The starting design is a nanobody with this sequence: QVQLQESGGGLVQAGGSLRLSCTTSGLTFSNYLISWFRQAPGEEREFVGAIVKLTGATDYADSVKGRFTISRDNAKNTFYLQMNSLKTEDTAVYYCAAMRWSGARIGQEYEYWGQGTQVTVSS

It sits against a peptidyl-prolyl cis-trans isomerase from Bacteroidales, possibly a single domain of it: MPQVDNTYKLRNQEFLQEYAQKPGVKIMFNGVMYREISKGNGPKPSPKSFVTVHYVGKLINGKVFDQTQKGRPATFRLNELITGWITSLREMPCGSRWEIVIPYNLGYGSRPSGPIKAFSTLIFDITLLDVR

Here is the predicted structure of the unmutated complex.
Amino acid sequence: MPQVDNTYKLRNQEFLQEYAQKPGVKIMFNGVMYREISKGNGPKPSPKSFVTVHYVGKLINGKVFDQTQKGRPATFRLNELITGWITSLREMPCGSRWEIVIPYNLGYGSRPSGPIKAFSTLIFDITLLDVR
Amino acid sequence: QVQLQESGGGLVQAGGSLRLSCTTSGLTFSNYLISWFRQAPGEEREFVGAIVKLTGATDYADSVKGRFTISRDNAKNTFYLQMNSLKTEDTAVYYCAAMRWSGARIGQEYEYWGQGTQVTVSS
């Protein structure tokens, strides 16, 4: 398994503290942070919902690790998602666009996933297009 | 339906370079993670590096960082592993692998594997 750089872990934790101070940032009970870019007025997802989204995911250095293509949104069942997404989506009215910052324990934790190294803070721009 | 085929393996002297290819077919519009793994005799399969098909984002094992580079040619559905400054410990069978991947999902596993190509680095 790859070795984890303790400096990187600290940088990702420091990003959370810095982000928490930005105007408009709200903090959920489990530490997920978010900022409403635009407000929707539709239903919020339930635990058994399917959600259709556009998103961009990036690391603290600005590297985009994943995104949907224009006109090709992704559909997920809530139970297949990382905890930070589940927590956020349960609070998002359909039609909303949020910036969401996910501490590593609510993302992939101490395990890498693709280009996402262990202990990464995850930053998503999510537009919730449909809830079913 | 998804098929992966490695090529470009061979014998090379330490300090030398080699480029492996992973030719793919059957990939859908879904995003994929394309990864290289290697396995030496009697050892467990080891992650070498990965590239996200749609974004080009990469990651590498510490043991190869700075020496190996993964790239893609989307027109040819081909992914490359450029290996520079080769060491005898890089000797292994190299595999490419693919999975549908999202940076938002849990429980993702590699679904497709190539046959492997032998790389032998002599001193």

Every structure and binding verdict here is a prediction from a modeled interface, not a measurement. Residues are numbered sequentially along each chain, without an antibody scheme.

The binder's CDR3 loop, from Trp101 to Ile106, lies among the target's Tyr55, Phe65, Phe76, Trp85 and Tyr108, and hydrogen-bonds to its Asp66 and Glu80. CDR2 rests near target Phe65 and Pro115, while CDR1 reaches target Asp66, Arg72 and Gly114. This is our working design until another outperforms it, and all mutations are in the binder.

Problem: What happens with Phe29Leu in CDR1, plus Ser102Gly and Ile106Phe in CDR3?

Solution: The design is a far poorer predicted binder, with no reliable placement on the target. Ser102 had hydrogen-bonded to target Tyr55 and Asp66. Glycine lacks that hydroxyl and may loosen the loop, though the other mutations could share the blame.

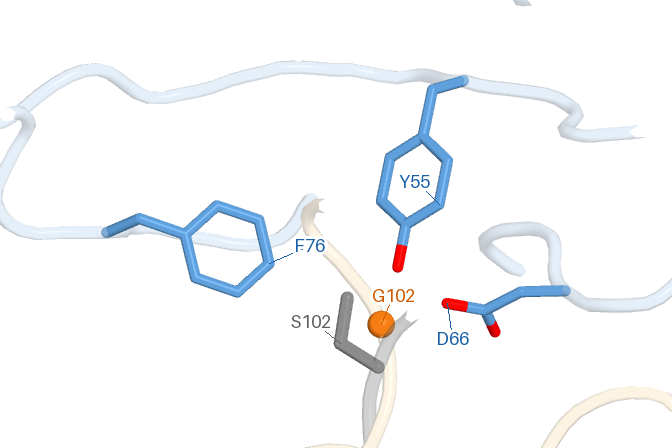
Ser102Gly beside target Tyr55, Asp66 and Phe76, with the old side chain gray, the new one orange and target residues blue. These views use one predicted model apiece and draw its polar contacts as dashes; the discussion ignores those that don't recur across predictions.

Problem: How do Lys53Trp and Asp59Leu fare in CDR2?

Solution: The pair outperforms in silico, and both join the working design. Asp59 touched target Pro115, and leucine also reaches target Lys117. A nonpolar side chain plausibly suits the proline ring and lysine's hydrocarbon stem. Position 53 makes no steady contact before or after, but an indirect contribution remains possible.

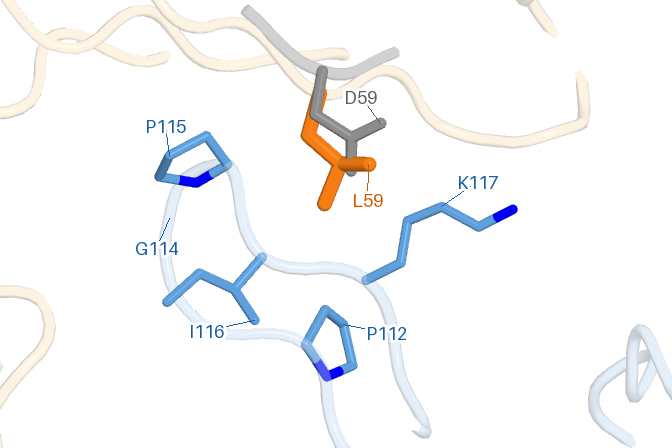
Asp59Leu near target Pro115 and Lys117.

Problem: What about Val52Leu in CDR2 with Arg105Leu in CDR3?

Solution: This design underperforms badly in silico and finds no dependable pose. Arg105 had packed against target Phe76 and formed a salt bridge with target Glu80, which leucine cannot make. Enlarging Val52 might also crowd target Pro115.

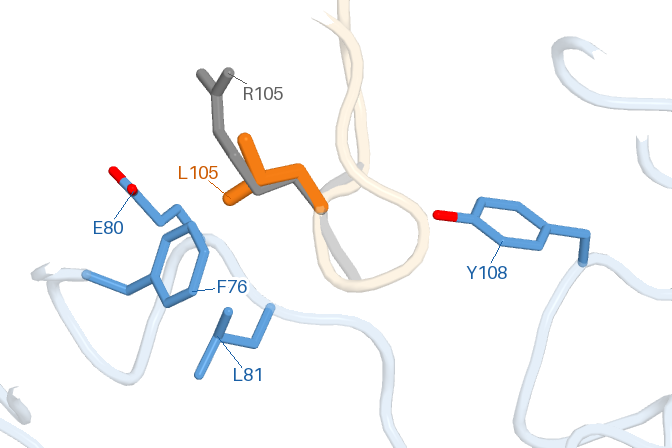
Arg105Leu with target Phe76, Glu80 and Tyr108.

Problem: How does Leu33Thr in CDR1 combine with Thr55Ile in CDR2?

Solution: The result is a poorer predicted binder. Thr33 only grazes target Gly114, where leucine had packed. Ile55 trades target Asp66 and Gln67 for Val64 and Phe65, and binder Leu54 loses target Gln67. The thinner packing at 33 may matter, but the effects cannot be separated.

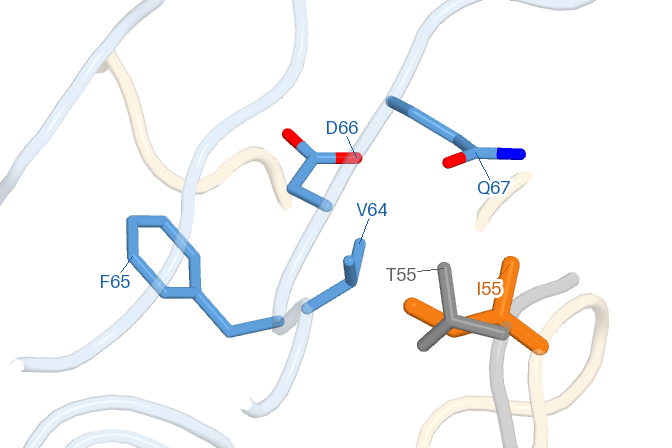
Thr55Ile along target Val64 to Gln67.

Problem: What follows from Leu59Asp, Arg105Ser and Ile106Arg?

Solution: They make a much poorer predicted binder. Ser105 keeps the backbone hydrogen bond to target Tyr108 but gives up target Phe76 and the Glu80 salt bridge, while Asp59 loses target Lys117. These losses apparently outweigh the new hydrogen bonds from Arg106 to the target backbone at Asn79 and Leu81.

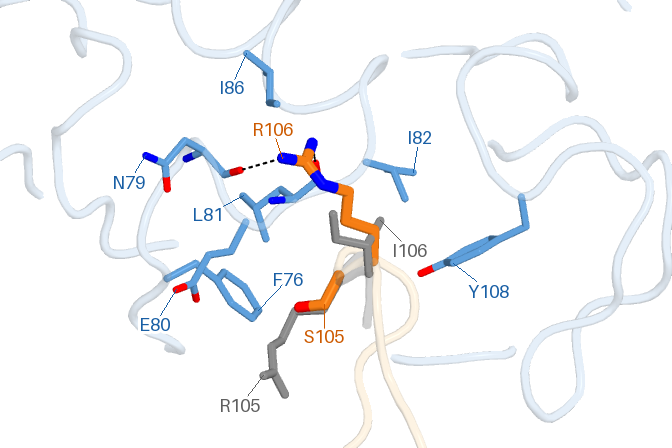
Ile106Arg and Arg105Ser near target Phe76, Asn79, Glu80 and Leu81.

Problem: What do Phe29Tyr and Gly103Phe do?

Solution: The design underperforms in silico by a wide margin. Phe103 reaches the target's Tyr55, Phe76, Ile82, Trp85 and Phe124, but neighboring Ser102 loses its hydrogen bonds to target Tyr55 and Asp66 and its packing on Phe76. The ring seems to gain its contacts at the serine's expense. Position 29 stays peripheral.

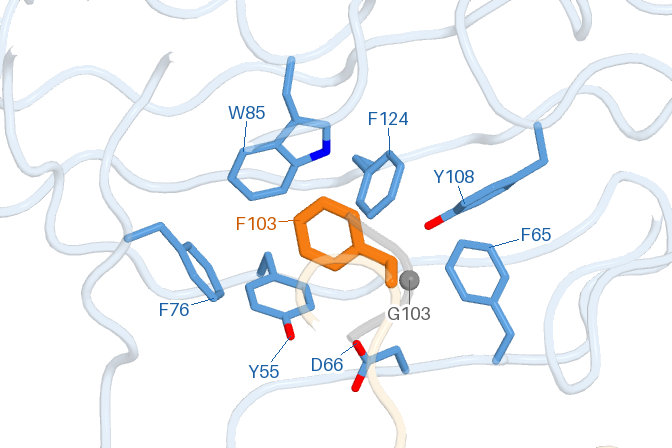
Gly103Phe among target Tyr55, Phe76, Trp85 and Phe124.

Problem: How about Ala57Leu and Leu59Ile in CDR2, with Gln108Arg in CDR3?

Solution: This is a far poorer predicted binder. Leu57 gains target Phe65, but Ile59 shifts from target Lys117 to Gly114, and Arg108 loses glutamine's faint contacts. Binder Leu54 and Thr55 also let go of target Gln67. These scattered changes do not clearly explain so large a drop.

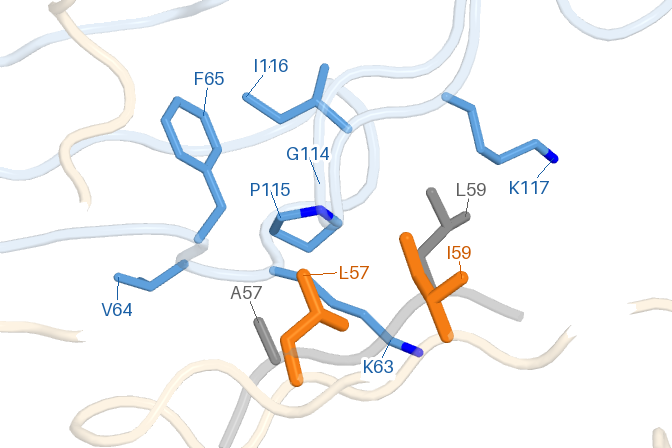
Leu59Ile and Ala57Leu near target Phe65, Pro115 and Lys117.

Problem: Where do Val52Leu and Ala104Ile lead?

Solution: They underperform heavily in silico. Ile104 keeps alanine's backbone hydrogen bonds and extends its packing beyond target Trp85 to Tyr55, Phe76, Leu81 and Phe124. However, Leu52 only brushes target Pro115, and binder Leu54 and Thr55 shed contacts. Extra bulk at either site may unseat CDR2.

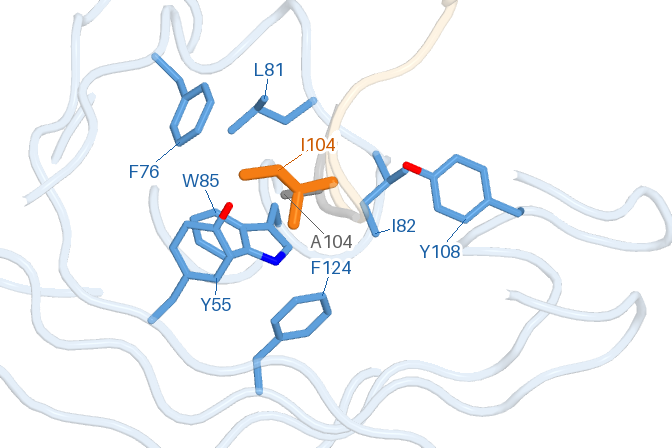
Ala104Ile among target Tyr55, Phe76, Leu81 and Trp85.

Problem: What if CDR3 takes Gly103Arg, Arg105Lys and Ile106Glu?

Solution: The nanobody becomes a far poorer predicted binder and adopts a different pose. Arg103 has no steady partner, Lys105 skims target Val4 and Thr7, and Glu106 hydrogen-bonds near the target's N-terminus, beside the like-charged Asp5. The original site probably disfavors a charge among its aromatic rings and an acid next to its Glu80.

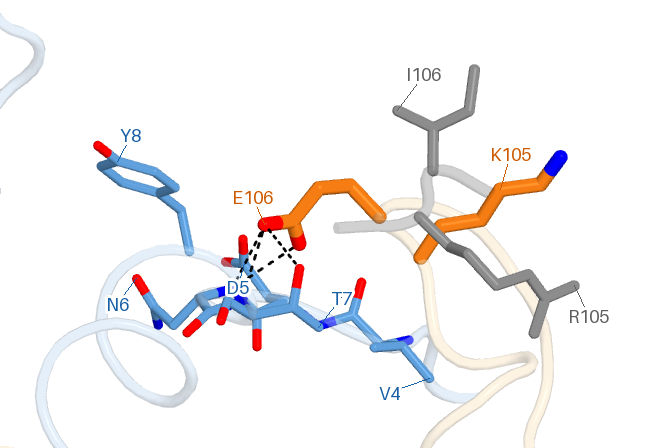
Ile106Glu and Arg105Lys near target Val4 to Tyr8, with the old binder laid onto the new pose.

Problem: What comes of Leu33Ile, Thr58Ser and Leu59Asn?

Solution: The design underperforms sharply in silico, although each mutated position keeps its partners. Elsewhere, binder Trp101 loses target Gly114, and Ala104 loses its backbone hydrogen bond to target Tyr108. Polar asparagine may suit target Pro115 less well than leucine, but the contacts explain little here.

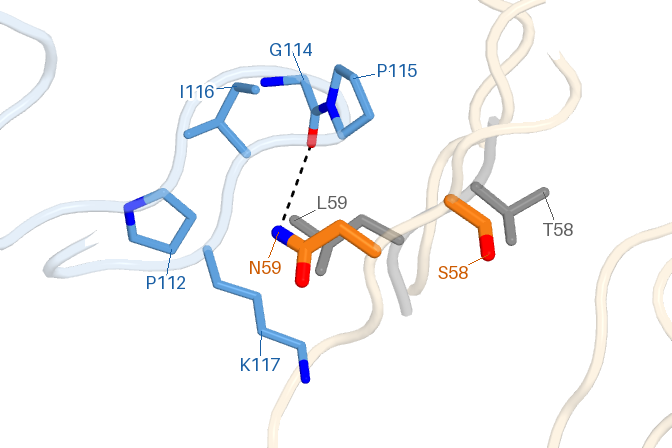
Leu59Asn and Thr58Ser near target Pro115 and Lys117.

Problem: How does Ser30Asn in CDR1 fare with Thr55Val and Ala57Phe in CDR2?

Solution: This is a better predicted binder and becomes the working design. Ala57 touched only target Pro115, whereas phenylalanine also covers the target's Leu59, Lys63, Val64 and Phe65. Val55 lies against target Val64, Phe65 and Gln67, and Asn30 hydrogen-bonds to target Gln69. Together these gains seem to outweigh binder Trp101 losing target Ser113 and Gly114.

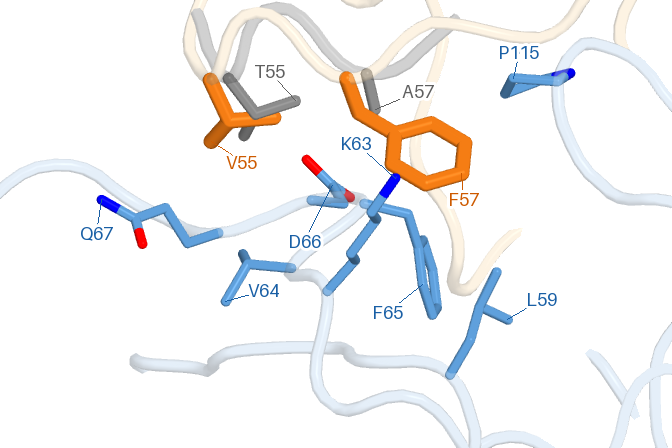
Ala57Phe and Thr55Val with target Leu59, Val64, Phe65 and Pro115.

Problem: What is the effect of Leu54Thr with Leu59Ile?

Solution: The design performs about the same in silico, so neither mutation is kept. Ile59 retains target Pro115 and Lys117. Thr54 only grazes target Gln67 and Gln69, where leucine packed, and binder Asn30 loses its hydrogen bond, suggesting that these glutamine contacts are somewhat dispensable.

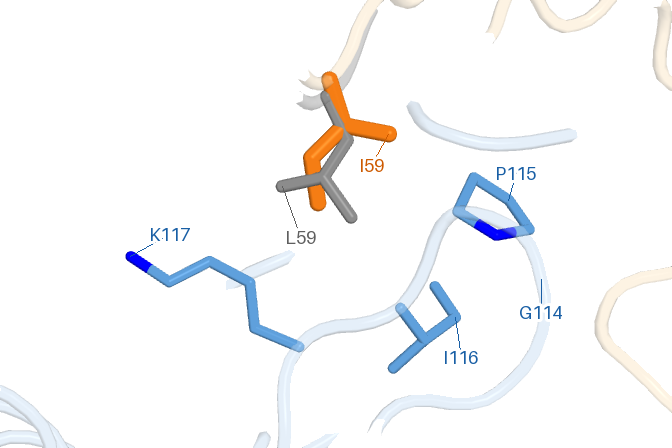
Leu59Ile beside target Gly114 to Lys117.

Problem: What happens when CDR2 takes Val55Gln and Phe57Trp?

Solution: The design is a much poorer predicted binder, without a trustworthy pose. Both old residues rested on target Val64 and Phe65. A polar glutamine may mismatch that nonpolar patch, or tryptophan may be too large for it.

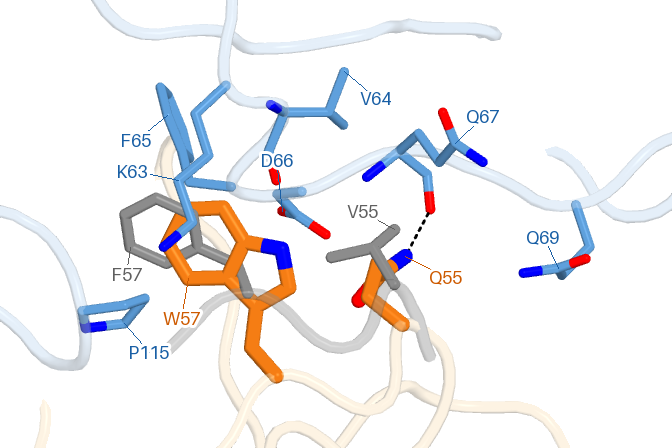
Phe57Trp and Val55Gln near target Val64, Phe65 and Pro115.

Problem: How do Val55Met, Ser102Trp and Ile106Trp compare with the working design?

Solution: They underperform severely in silico, and no convincing complex emerges. All three add bulk. Ser102Trp is a natural suspect, since it puts a large ring where a small hydroxyl bonded to target Tyr55, but its effect is not isolated.

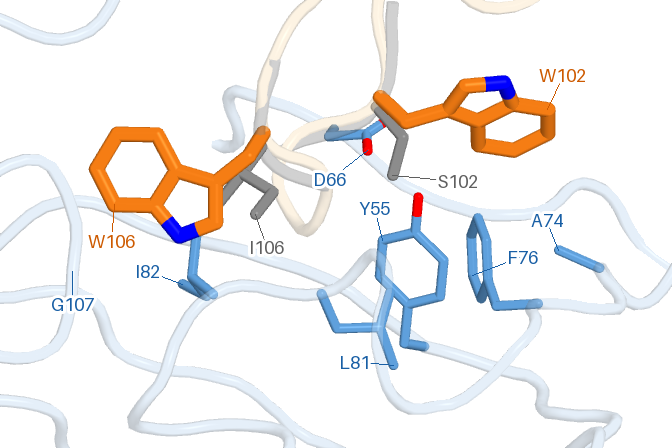
Ser102Trp and Ile106Trp near target Tyr55, Phe76 and Ile82.

Problem: What about Leu33Val, Trp101Leu and Gly103Trp?

Solution: The outcome is a far poorer predicted binder whose placement is uncertain. Trp101 had spanned the target's Phe65, Asp66, Pro115 and Ile116. Leucine probably cannot cover that surface, while tryptophan at 103 may crowd a backbone that bonded to target Asp66 and Tyr108.

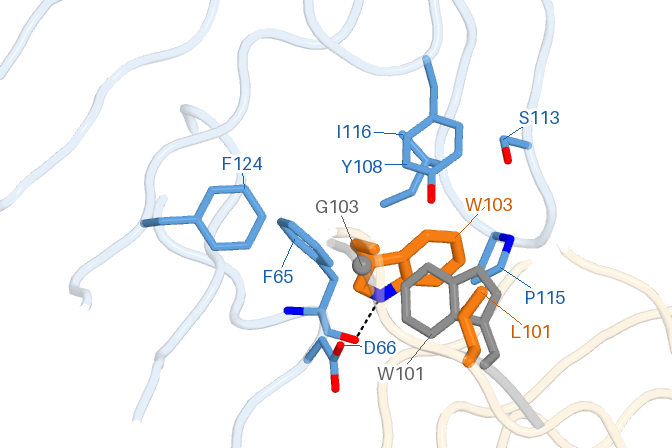
Gly103Trp and Trp101Leu near target Phe65, Asp66, Tyr108 and Pro115.

Problem: What do Leu33His and Leu54Met bring?

Solution: The pair underperforms greatly in silico, leaving no reliable pose to inspect. Leu33 had rested on target Gly114 and Pro115, and Leu54 on target Gln67 and Gln69. Since position 54 tolerated threonine, the more polar histidine at 33 seems the likelier cause.

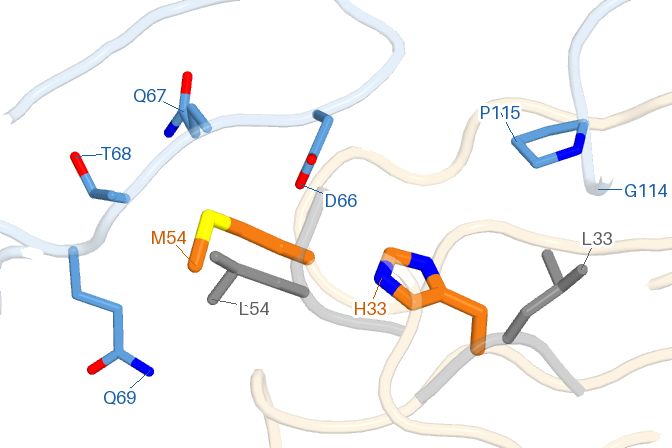
Leu54Met and Leu33His near target Gln67, Gln69, Gly114 and Pro115.

Problem: How does a design with Phe29Met, Leu59Ile and Ile106Arg fare?

Solution: It outperforms in silico and becomes the working design. Arg106 gives up isoleucine's packing, keeps the backbone bond to target Glu80, and adds hydrogen bonds to the target backbone at Asn79 and Leu81. Arginine's long, donor-rich side chain suits backbone carbonyls, which may explain the gain, though it is not tested alone. Met29 has no steady contact, and Ile59 keeps leucine's partners.

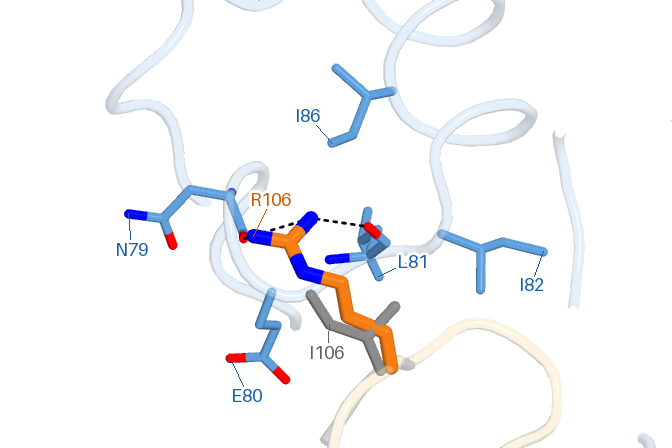
Ile106Arg beside target Asn79, Glu80 and Leu81.

Problem: What results from Val55Thr, Ile59Gly and Gly103Met?

Solution: The design is a far poorer predicted binder. Met103 reaches target Leu122 and Phe124, among others, and Thr55 bonds to the backbone of target Phe65. But Gly59 scarcely meets target Pro115, and binder Val52 and Trp101 lose their packing on it. Uncovering that proline probably costs more than the new contacts return.

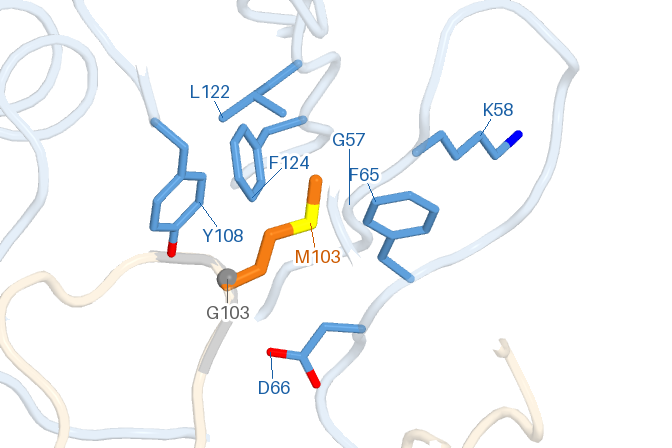
Gly103Met among target Phe65, Asp66, Leu122 and Phe124.

The best design overall, a far better predicted binder than the start, carries Phe29Met, Ser30Asn, Lys53Trp, Thr55Val, Ala57Phe, Asp59Ile and Ile106Arg: QVQLQESGGGLVQAGGSLRLSCTTSGLTMNNYLISWFRQAPGEEREFVGAIVWLVGFTIYADSVKGRFTISRDNAKNTFYLQMNSLKTEDTAVYYCAAMRWSGARRGQEYEYWGQGTQVTVSS

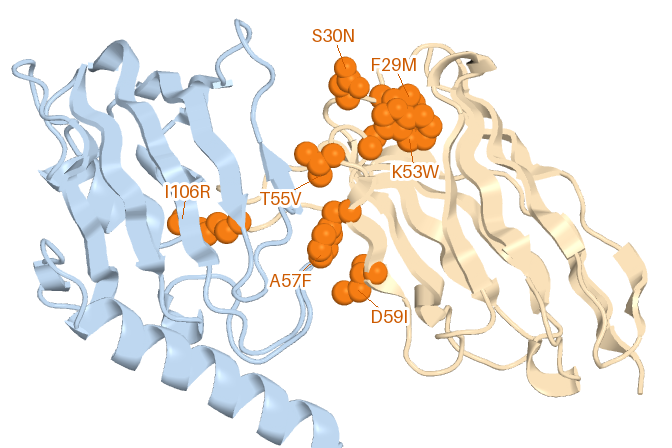
The whole final complex, with the target pale blue, the binder pale orange and side chains that differ from the start as orange spheres.

The predictions favor a CDR3 that keeps a compact center. Binder Trp101 spans target Phe65 and Pro115, while Ser102, Gly103 and Ala104 hydrogen-bond to the target's Tyr55, Asp66, Ile82 and Tyr108. Arg105 pairs with target Glu80, and Arg106 bonds to the target backbone nearby.

Around that loop, they favor nonpolar cover: binder Leu33, Val52 and a leucine or isoleucine at 59 on target Pro115, with Val55 and Phe57 on target Phe65. Binder positions 29 and 53 make no steady contact, so their roles remain unclear.

Because mutations always come in groups, the warnings are inferences. The predictions argue against enlarging binder positions 52 or 102 to 104, replacing Arg105, or putting small or polar residues at 33 and 59. On this target, extra packing is expected to help most when it leaves the CDR3 hydrogen bonds largely intact and the target's Pro115 covered.